The target was a zinc-ribbon protein from Alteromonadaceae, or possibly one domain of it. Its binding site combined short strands, cysteine-bearing loops and an acidic C-terminal tail, and the binder was an antibody Fv.

Target sequence: MSLTTNTEFSCPYCMEINDIEVDADNDLNQQQIVDCQVCCSPIEITITSGIHDEFNILAMTDCE

Starting Fv: VH: EVQLVQSGAEVKKPGESLKISCKGSGYTFTKYGIGWVRQMPGKGLEWMGIIVPARSFTRYSPSFQGQVTISADKSISTAYLQWSSLKASDTAMYYCARIDYNLQAMDFWGQGTLVTVSS VL: DIVMTQSPDSLAVSLGERATINCKSSQSLLLSGDVYDFLAWYQQKPGQPPKLLIYWASTRASGVPDRFSGSGSGTDFTLTISSLQAEDVAVYYCQQNTQAPATFGQGTKVEIK

Co-folded model of the target and the binder:
């Protein structure tokens, strides 16, 4: 069994595809900040369970 | 009220340089992106590239990489599109648009800047 | 690059009738982690800049009339104008914003009659 799952999402700033390794035991249902792999902008993500060991990543910025 | 106001129409000769501007107002400039879109006469919309003003980060469409420069001056809420040497094929309407990062969409557009390049 | 293909290139629709515009992407707009299809629709009336109609494939932008609706996911998307009005004469574009370059479809011209 994998302890983490590689999951892709679009950077809201530059639209570069980012990868994150999701740890189902530690990462779910909490907001964290990751930097985009390309533009280095801080992305606020919230990770939730999806279907069949998949994960949903809501990527946000603090746009008002 | 959110507004993007672009600099006026330009008539240029091939080989000349040009820098057109897009000034944002009515919002916090550094919390949104700016994208540039070309529309050649009678043609559709082409994504040229974007700037993330807060980080001075630019990303270009491969078709425009090395052909134009996108920049911004945060202190005056203004983005720029710049050519070092215009070609006749650069004749087009150029739009700037605000990018709402959470929507990942261009939610407000400038009025456009018509650039005509002819000998 | 993701290619966005609209159909038809043009259509004529009687006032009050339904107009349907399709947009197809060359690959899925929904990455494994993404919650939304980052597919937007824009309206460009003659002599005007484009205006955002729909984002996230199906959410209407503020101030957009209820007759405009978006649907679809993955690779196949649809813009529907349920009862065409005279002011809806325009060219309509889809755009994907899932990955740069954020490509537009070629446009669909909508006319009366």
């Amino acid at each position: 069994m994998s302890l983490t799952t590689n999951t892709e999402f679009s950077c809201p700033y530059c639209m570069e595809i980012n990868d994150i390794e999701v740890d189902a035991d530690n990462d779910l249902n909490q907001q964290q900040i990751v930097d985009c792999q390309v533009c280095c902008s801080p992305i606020e993500i919230t990770i939730t369970s999806g279907i069949h060991d998949e994960f949903n990543i809501l990527a946000m910025t603090d746009c008002e | 009220e959110v507004q993007l106001v672009q600099s006026g129409a330009e008539v240029k000769k091939p080989g000349e340089s040009l820098k057109i501007s897009c000034k944002g107002s009515g919002y916090t400039f550094t919390k949104y992106g700016i994208g540039w879109v070309r529309q050649m006469p009678g043609k559709g919309l082409e994504w040229m590239g974007i700037i993330v003003p807060a980080r001075s980060f630019t990303r270009y469409s491969p078709s425009f990489q090395g052909q134009v420069t996108i920049s911004a001056d945060k202190s005056i809420s203004t983005a720029y599109l710049q050519w070092s040497s215009l070609k006749a094929s650069d004749t087009a309407m150029y739009y700037c648009a605000r990018i709402d990062y959470n929507l990942q969409a261009m939610d407000f557009w400038g009025q456009g800047t018509l650039v005509t390049v002819s000998s | 690059d993701i290619v966005m293909t609209q159909s038809p290139d043009s259509l004529a629709v009687s006032l009050g009738e339904r107009a349907t515009i399709n947009c197809k992407s060359s690959q899925s707009l929904l990455l494994s982690g993404d919650v939304y299809d980052f597919l937007a629709w824009y309206q460009q009336k003659p002599g005007q800049p484009p205006k955002l109609l729909i984002y996230w494939a199906s959410t209407r932008a503020s101030g957009v009339p209820d007759r405009f609706s978006g649907s679809g996911s993955g690779t196949d998307f649809t813009l529907t104008i349920s009862s065409l009005q005279a002011e809806d004469v325009a060219v309509y574009y889809c755009q994907q914003n899932t990955q740069a370059p954020a490509t537009f479809g070629q446009g669909t011209k909508v006319e009366i009659k």

Heavy and light chain residues carry the prefixes H: and L:, target residues carry none, and numbering is sequential along each chain. All structures and outcomes here were computed with a structural model and remain unverified by experiment.

The starting design served as the current lead for H:Y101→W. This CDR-H3 tyrosine rested against P12, Y13, T61 and C63. The variant came out behind in the prediction. No reliable pose emerged, so a poor fit of the larger ring was only a guess.

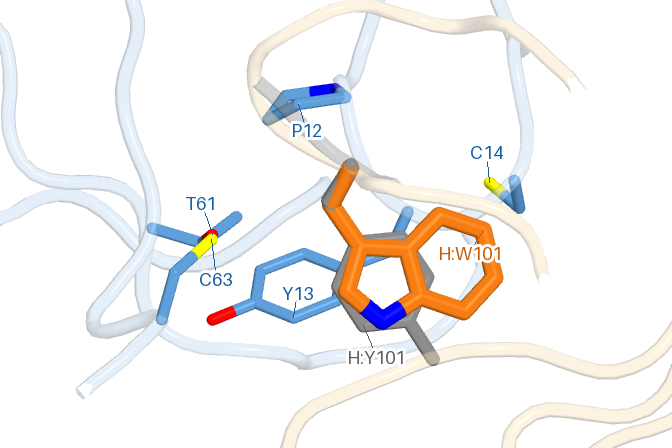
H:Y101→W near P12, Y13, T61 and C63, with the old side chain in gray, the new one in orange and target residues in blue. Each close-up shows one of several predicted models, with close polar atoms joined by dashes; a bond that most other predictions lack is treated as absent in the text.

H:Q104→R changed a CDR-H3 glutamine that hydrogen-bonded to S10 and lay against P12. Computed binding went up, and this variant became the current lead. Arginine kept those contacts and also bonded to the S10 backbone, probably helped by its reach and its broad, hydrogen-donating guanidinium group. Elsewhere, H:I50 lost touch with C14 and L:F38 with S10.

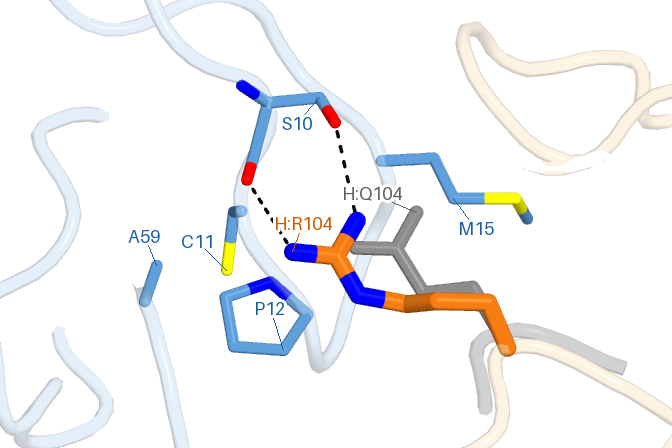
H:Q104→R beside S10, C11 and P12.

H:R104→K exchanged that arginine, with its hold on S10 and P12, for another cation. The modelled interaction got weaker. Lysine still contacted both residues, but its backbone partner shifted from S10 to C11, and L:A100 lost its backbone bond to M15. Positive charge alone was apparently not enough.

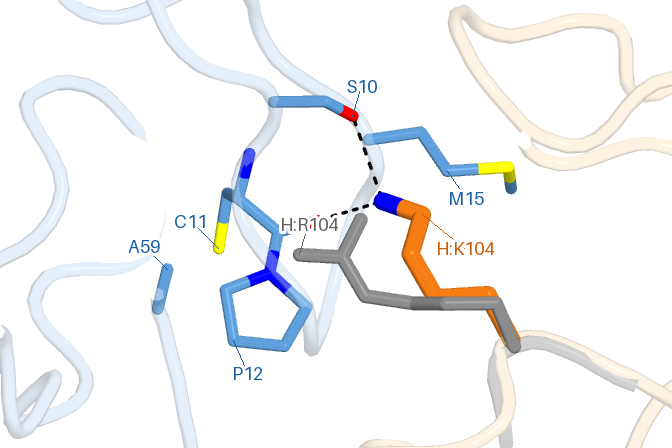
H:R104→K with S10, C11, P12 and M15.

H:R104→S put a small hydroxyl side chain where arginine met S10 and P12. The predicted effect was negative. Serine made no lasting contact with the target, presumably because it was too short.

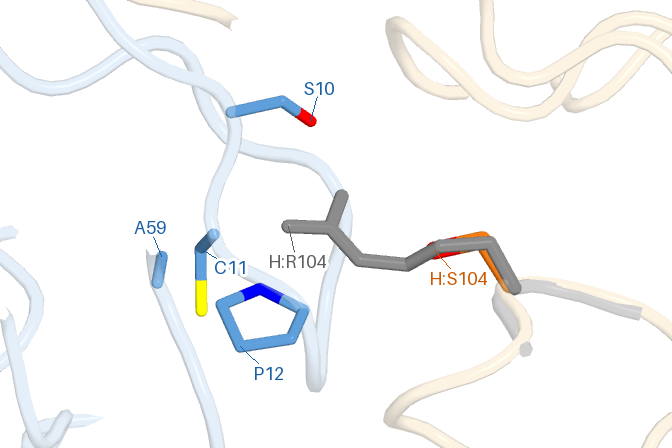
H:R104→S near S10 and P12.

In CDR-L3, L:N97→L replaced an asparagine lying against M15. Computed binding stayed about level, and the swap was not kept. Leucine touched the same methionine, suggesting that extra hydrophobicity offered little here.

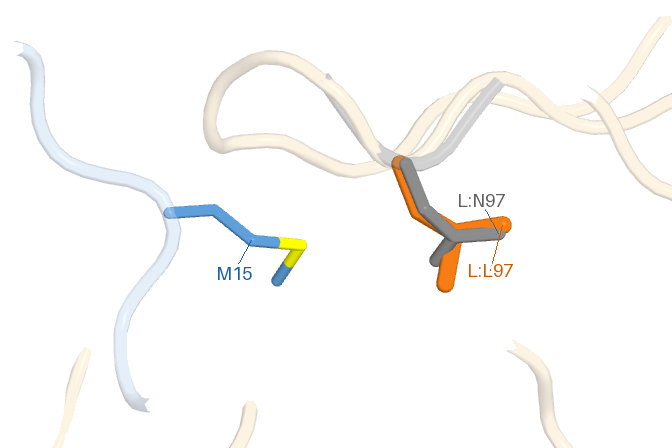
L:N97→L next to M15.

L:S32→G removed a CDR-L1 side chain at a position hydrogen-bonded to the E8 backbone. The prediction was essentially unchanged, and serine stayed. Glycine only grazed E8 and F55, and the L:A100 backbone bond to M15 disappeared, while L:Y36 gained contact with L58. The serine's bond seemed dispensable, or its loss was offset.

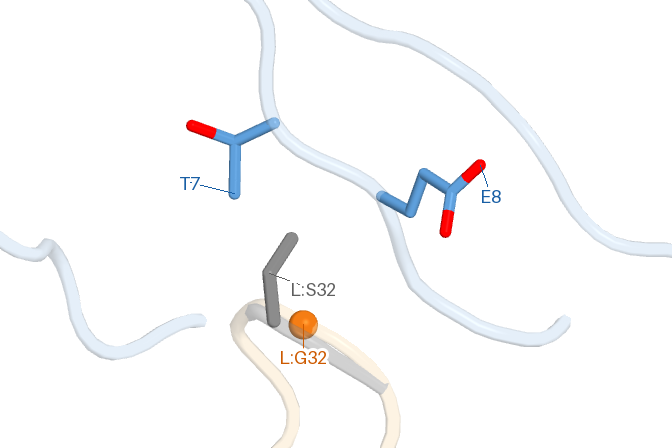
L:S32→G beside T7 and E8.

H:Y101→D placed a carboxylate where tyrosine now touched P12, Y13 and T61. This variant was predicted to bind far more weakly. It yielded no trustworthy pose, though a short, charged side chain would plausibly be a poor substitute for a ring against proline and tyrosine.

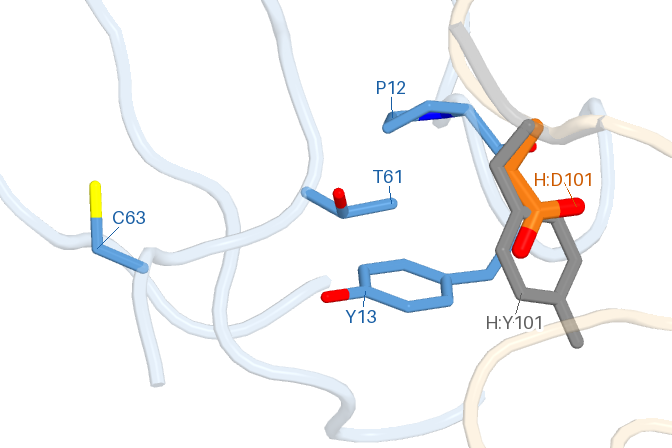
H:Y101→D near P12, Y13 and T61.

L:A100→V enlarged a CDR-L3 alanine that touched M15 and shared a backbone hydrogen bond with it. The predicted effect was neutral, so alanine remained. Valine kept the nonpolar contact but not the bond. New contacts of H:I50 with C14 and L:Y36 with L58 may have compensated.

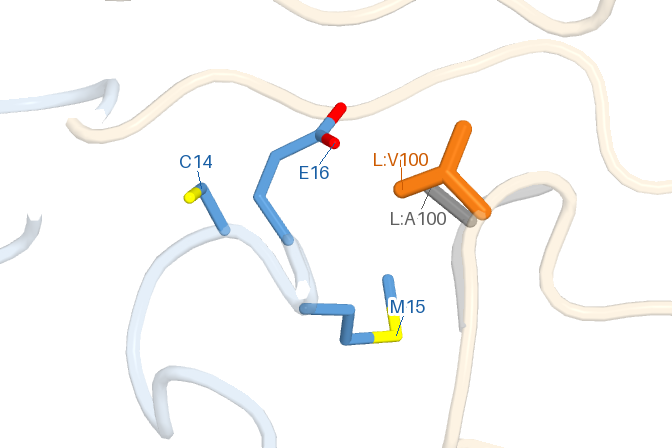
L:A100→V alongside C14, M15 and E16.

H:Y27→F took the hydroxyl off a CDR-H1 tyrosine that had no persistent target contact. The modelled interaction held steady, and the swap was dropped. Phenylalanine did not engage the target either, which probably explained the indifference.

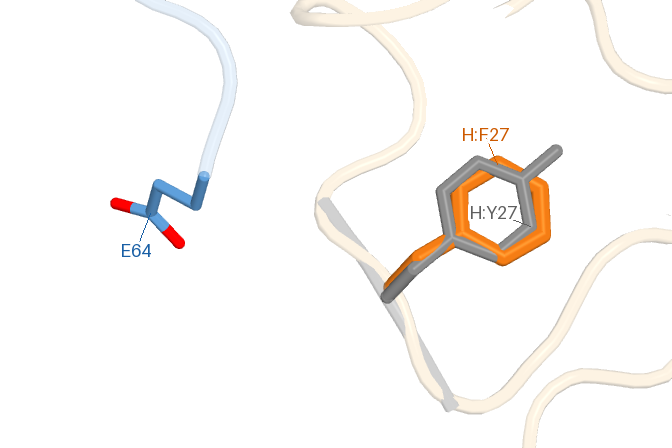
H:Y27→F with E64.

In CDR-H2, H:V52→Y introduced a ring where valine sat against Y13. Computed binding went down. Tyrosine reached C14 as well as Y13, and H:R55 gained a bond to S41, but H:F57 lost V38. The added bulk may have disturbed the neighbouring packing.

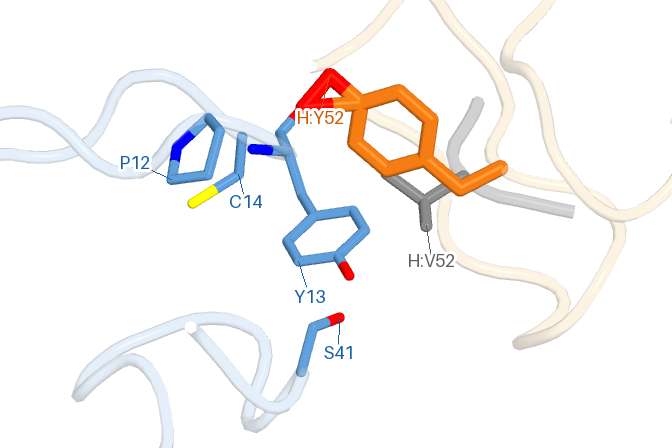
H:V52→Y beside Y13, C14 and S41.

H:R55→N shortened a CDR-H2 residue that bonded to the C39 backbone and leaned on C40 and S41. The variant came out ahead in the prediction and became the current lead. Asparagine kept the C39 bond and traded the packing for a hydrogen bond to S41. A compact amide likely matched these polar groups better than a long, flexible cation.

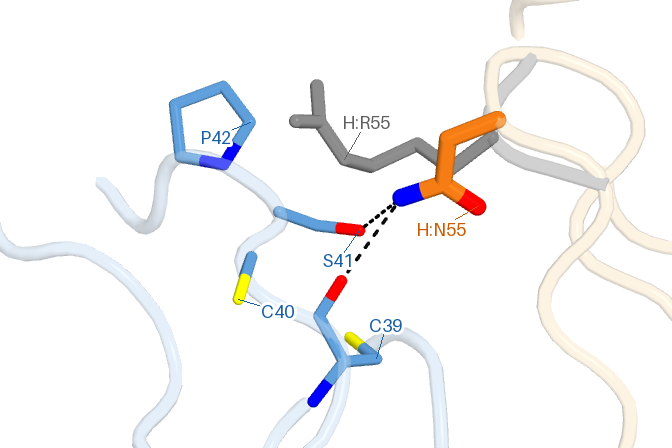
H:R55→N against C39, C40 and S41.

H:F57→Y added a hydroxyl to the CDR-H2 ring that covered C14, V38 and C39. Predicted binding hardly moved, and phenylalanine was retained. Tyrosine covered the same residues without a new hydrogen bond, so the ring itself seemed to do the work.

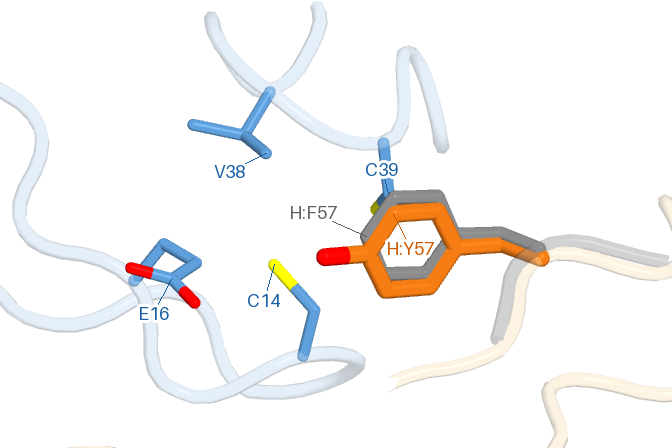
H:F57→Y with C14, V38 and C39.

H:R104→N set a short amide in place of the arginine that bonded to S10 and touched P12. The variant was predicted to bind more weakly. Asparagine only brushed P12, and L:D34 also lost a bond to S10. Together with serine and lysine, this suggested that the position needed both length and suitable hydrogen-bond geometry.

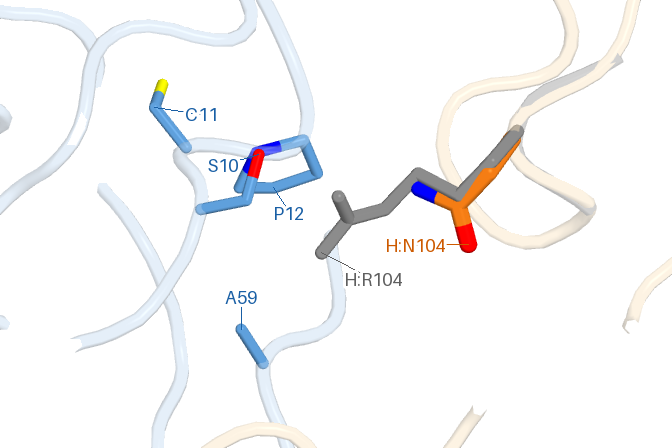
H:R104→N near S10, C11 and P12.

H:D100→N neutralized a CDR-H3 aspartate that had no stable contact with the target. The modelled interaction got stronger, making this the current lead. Asparagine itself barely reached C63, but H:K31 gained contact with D62 and C63, and H:N102 with C63. Removing a negative charge may have let the acidic tail settle closer.

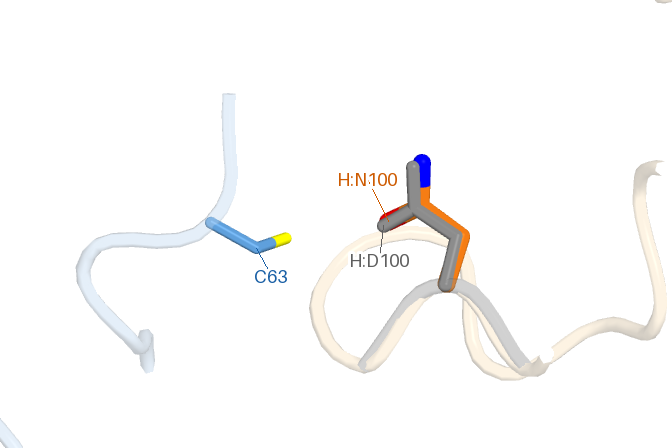
H:D100→N next to C63.

H:Y101→L offered an aliphatic side chain in place of the ring lying on P12, Y13 and T61. It came out far behind in the prediction. Leucine kept Y13 and T61 but lost P12, while H:K31 let go of D62 and H:N55 of the C39 backbone. Given the tryptophan and aspartate results, the site appeared to prefer a ring of tyrosine's size.

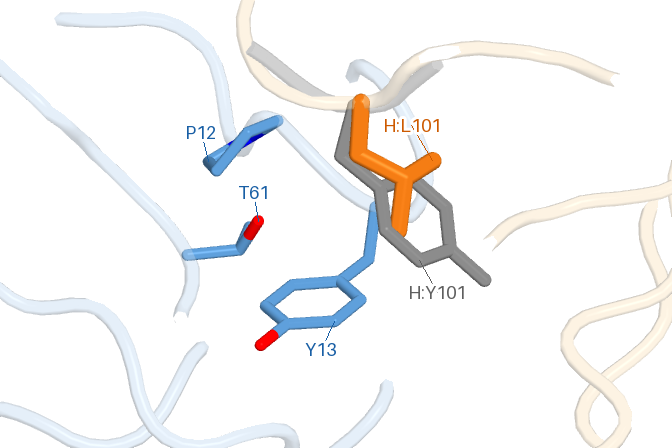
H:Y101→L among P12, Y13 and T61.

H:N102→Q lengthened a CDR-H3 amide that touched M60 and C63 and bonded to the backbone and side chain of T61. The predicted effect was negative. Glutamine preserved the T61 bonds but lost the packing, and H:R104 and L:D34 each lost bonding to S10. The extra methylene may have shifted the loop out of register.

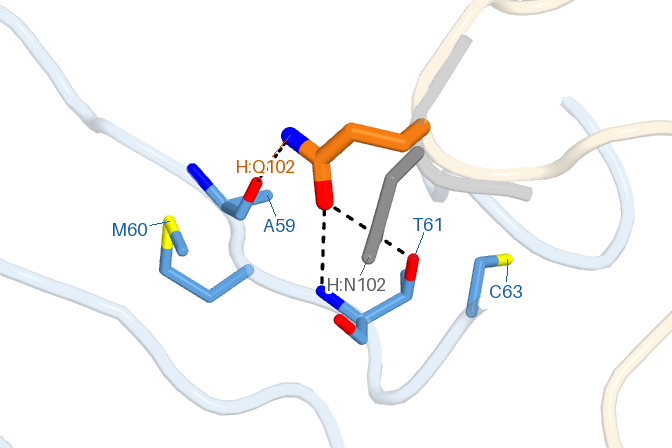
H:N102→Q with M60, T61 and C63.

In CDR-L1, L:D34→F replaced an aspartate that lay against F9 and bonded to the backbone and hydroxyl of S10. Computed binding fell. Phenylalanine touched both residues without hydrogen-bonding, and L:L31 lost E8 and F9. A new salt bridge between H:K31 and D62 apparently could not make up for these losses.

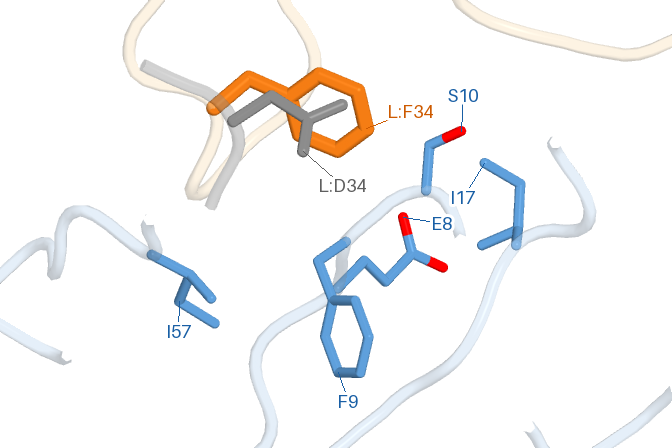
L:D34→F beside E8, F9 and S10.

The best design overall carried H:Q104→R/H:R55→N/H:D100→N. It was predicted to bind far more tightly than the starting Fv, with moderate confidence in the modelled interface.

Final Fv: VH: EVQLVQSGAEVKKPGESLKISCKGSGYTFTKYGIGWVRQMPGKGLEWMGIIVPANSFTRYSPSFQGQVTISADKSISTAYLQWSSLKASDTAMYYCARINYNLRAMDFWGQGTLVTVSS VL: DIVMTQSPDSLAVSLGERATINCKSSQSLLLSGDVYDFLAWYQQKPGQPPKLLIYWASTRASGVPDRFSGSGSGTDFTLTISSLQAEDVAVYYCQQNTQAPATFGQGTKVEIK

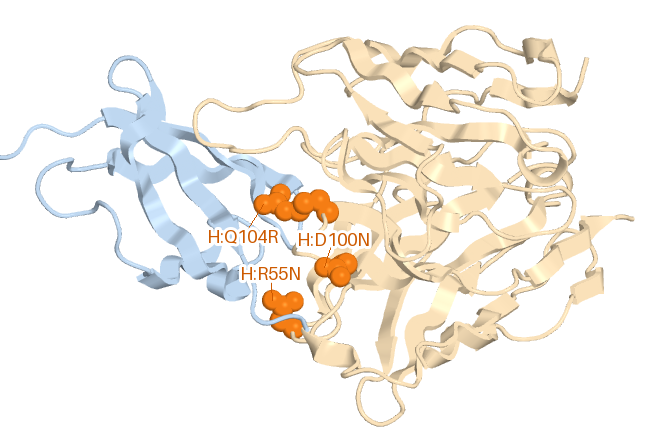
The final complex, with the target in pale blue, the binder in pale orange and side chains that differ from the start as orange spheres.

Taken together, the predictions favored an interface centred on CDR-H3: tyrosine at H:101 against P12, Y13 and T61, asparagine at H:102 bonding to T61, and arginine at H:104 bonding to S10. They also favored aspartate at L:34 as another polar partner for S10, and neutral asparagine over aspartate at H:100, near the acidic tail. Along the cysteine-bearing loops, they preferred compact valine at H:52 and a short amide at H:55, with either phenylalanine or tyrosine at H:57.

The salt bridge from H:R59 to E16 and the backbone pairing of L:G33 with E8 and I57 were present in both the starting and final models, but neither position was varied. The swaps tried at H:27, L:32, L:97 and L:100 made little predicted difference. The changes to avoid, by these predictions, were above all the loss of the aromatic ring at H:101, and also a larger ring there, a shorter side chain or lysine at H:104, a longer amide at H:102, and bulky aromatics at H:52 or L:34.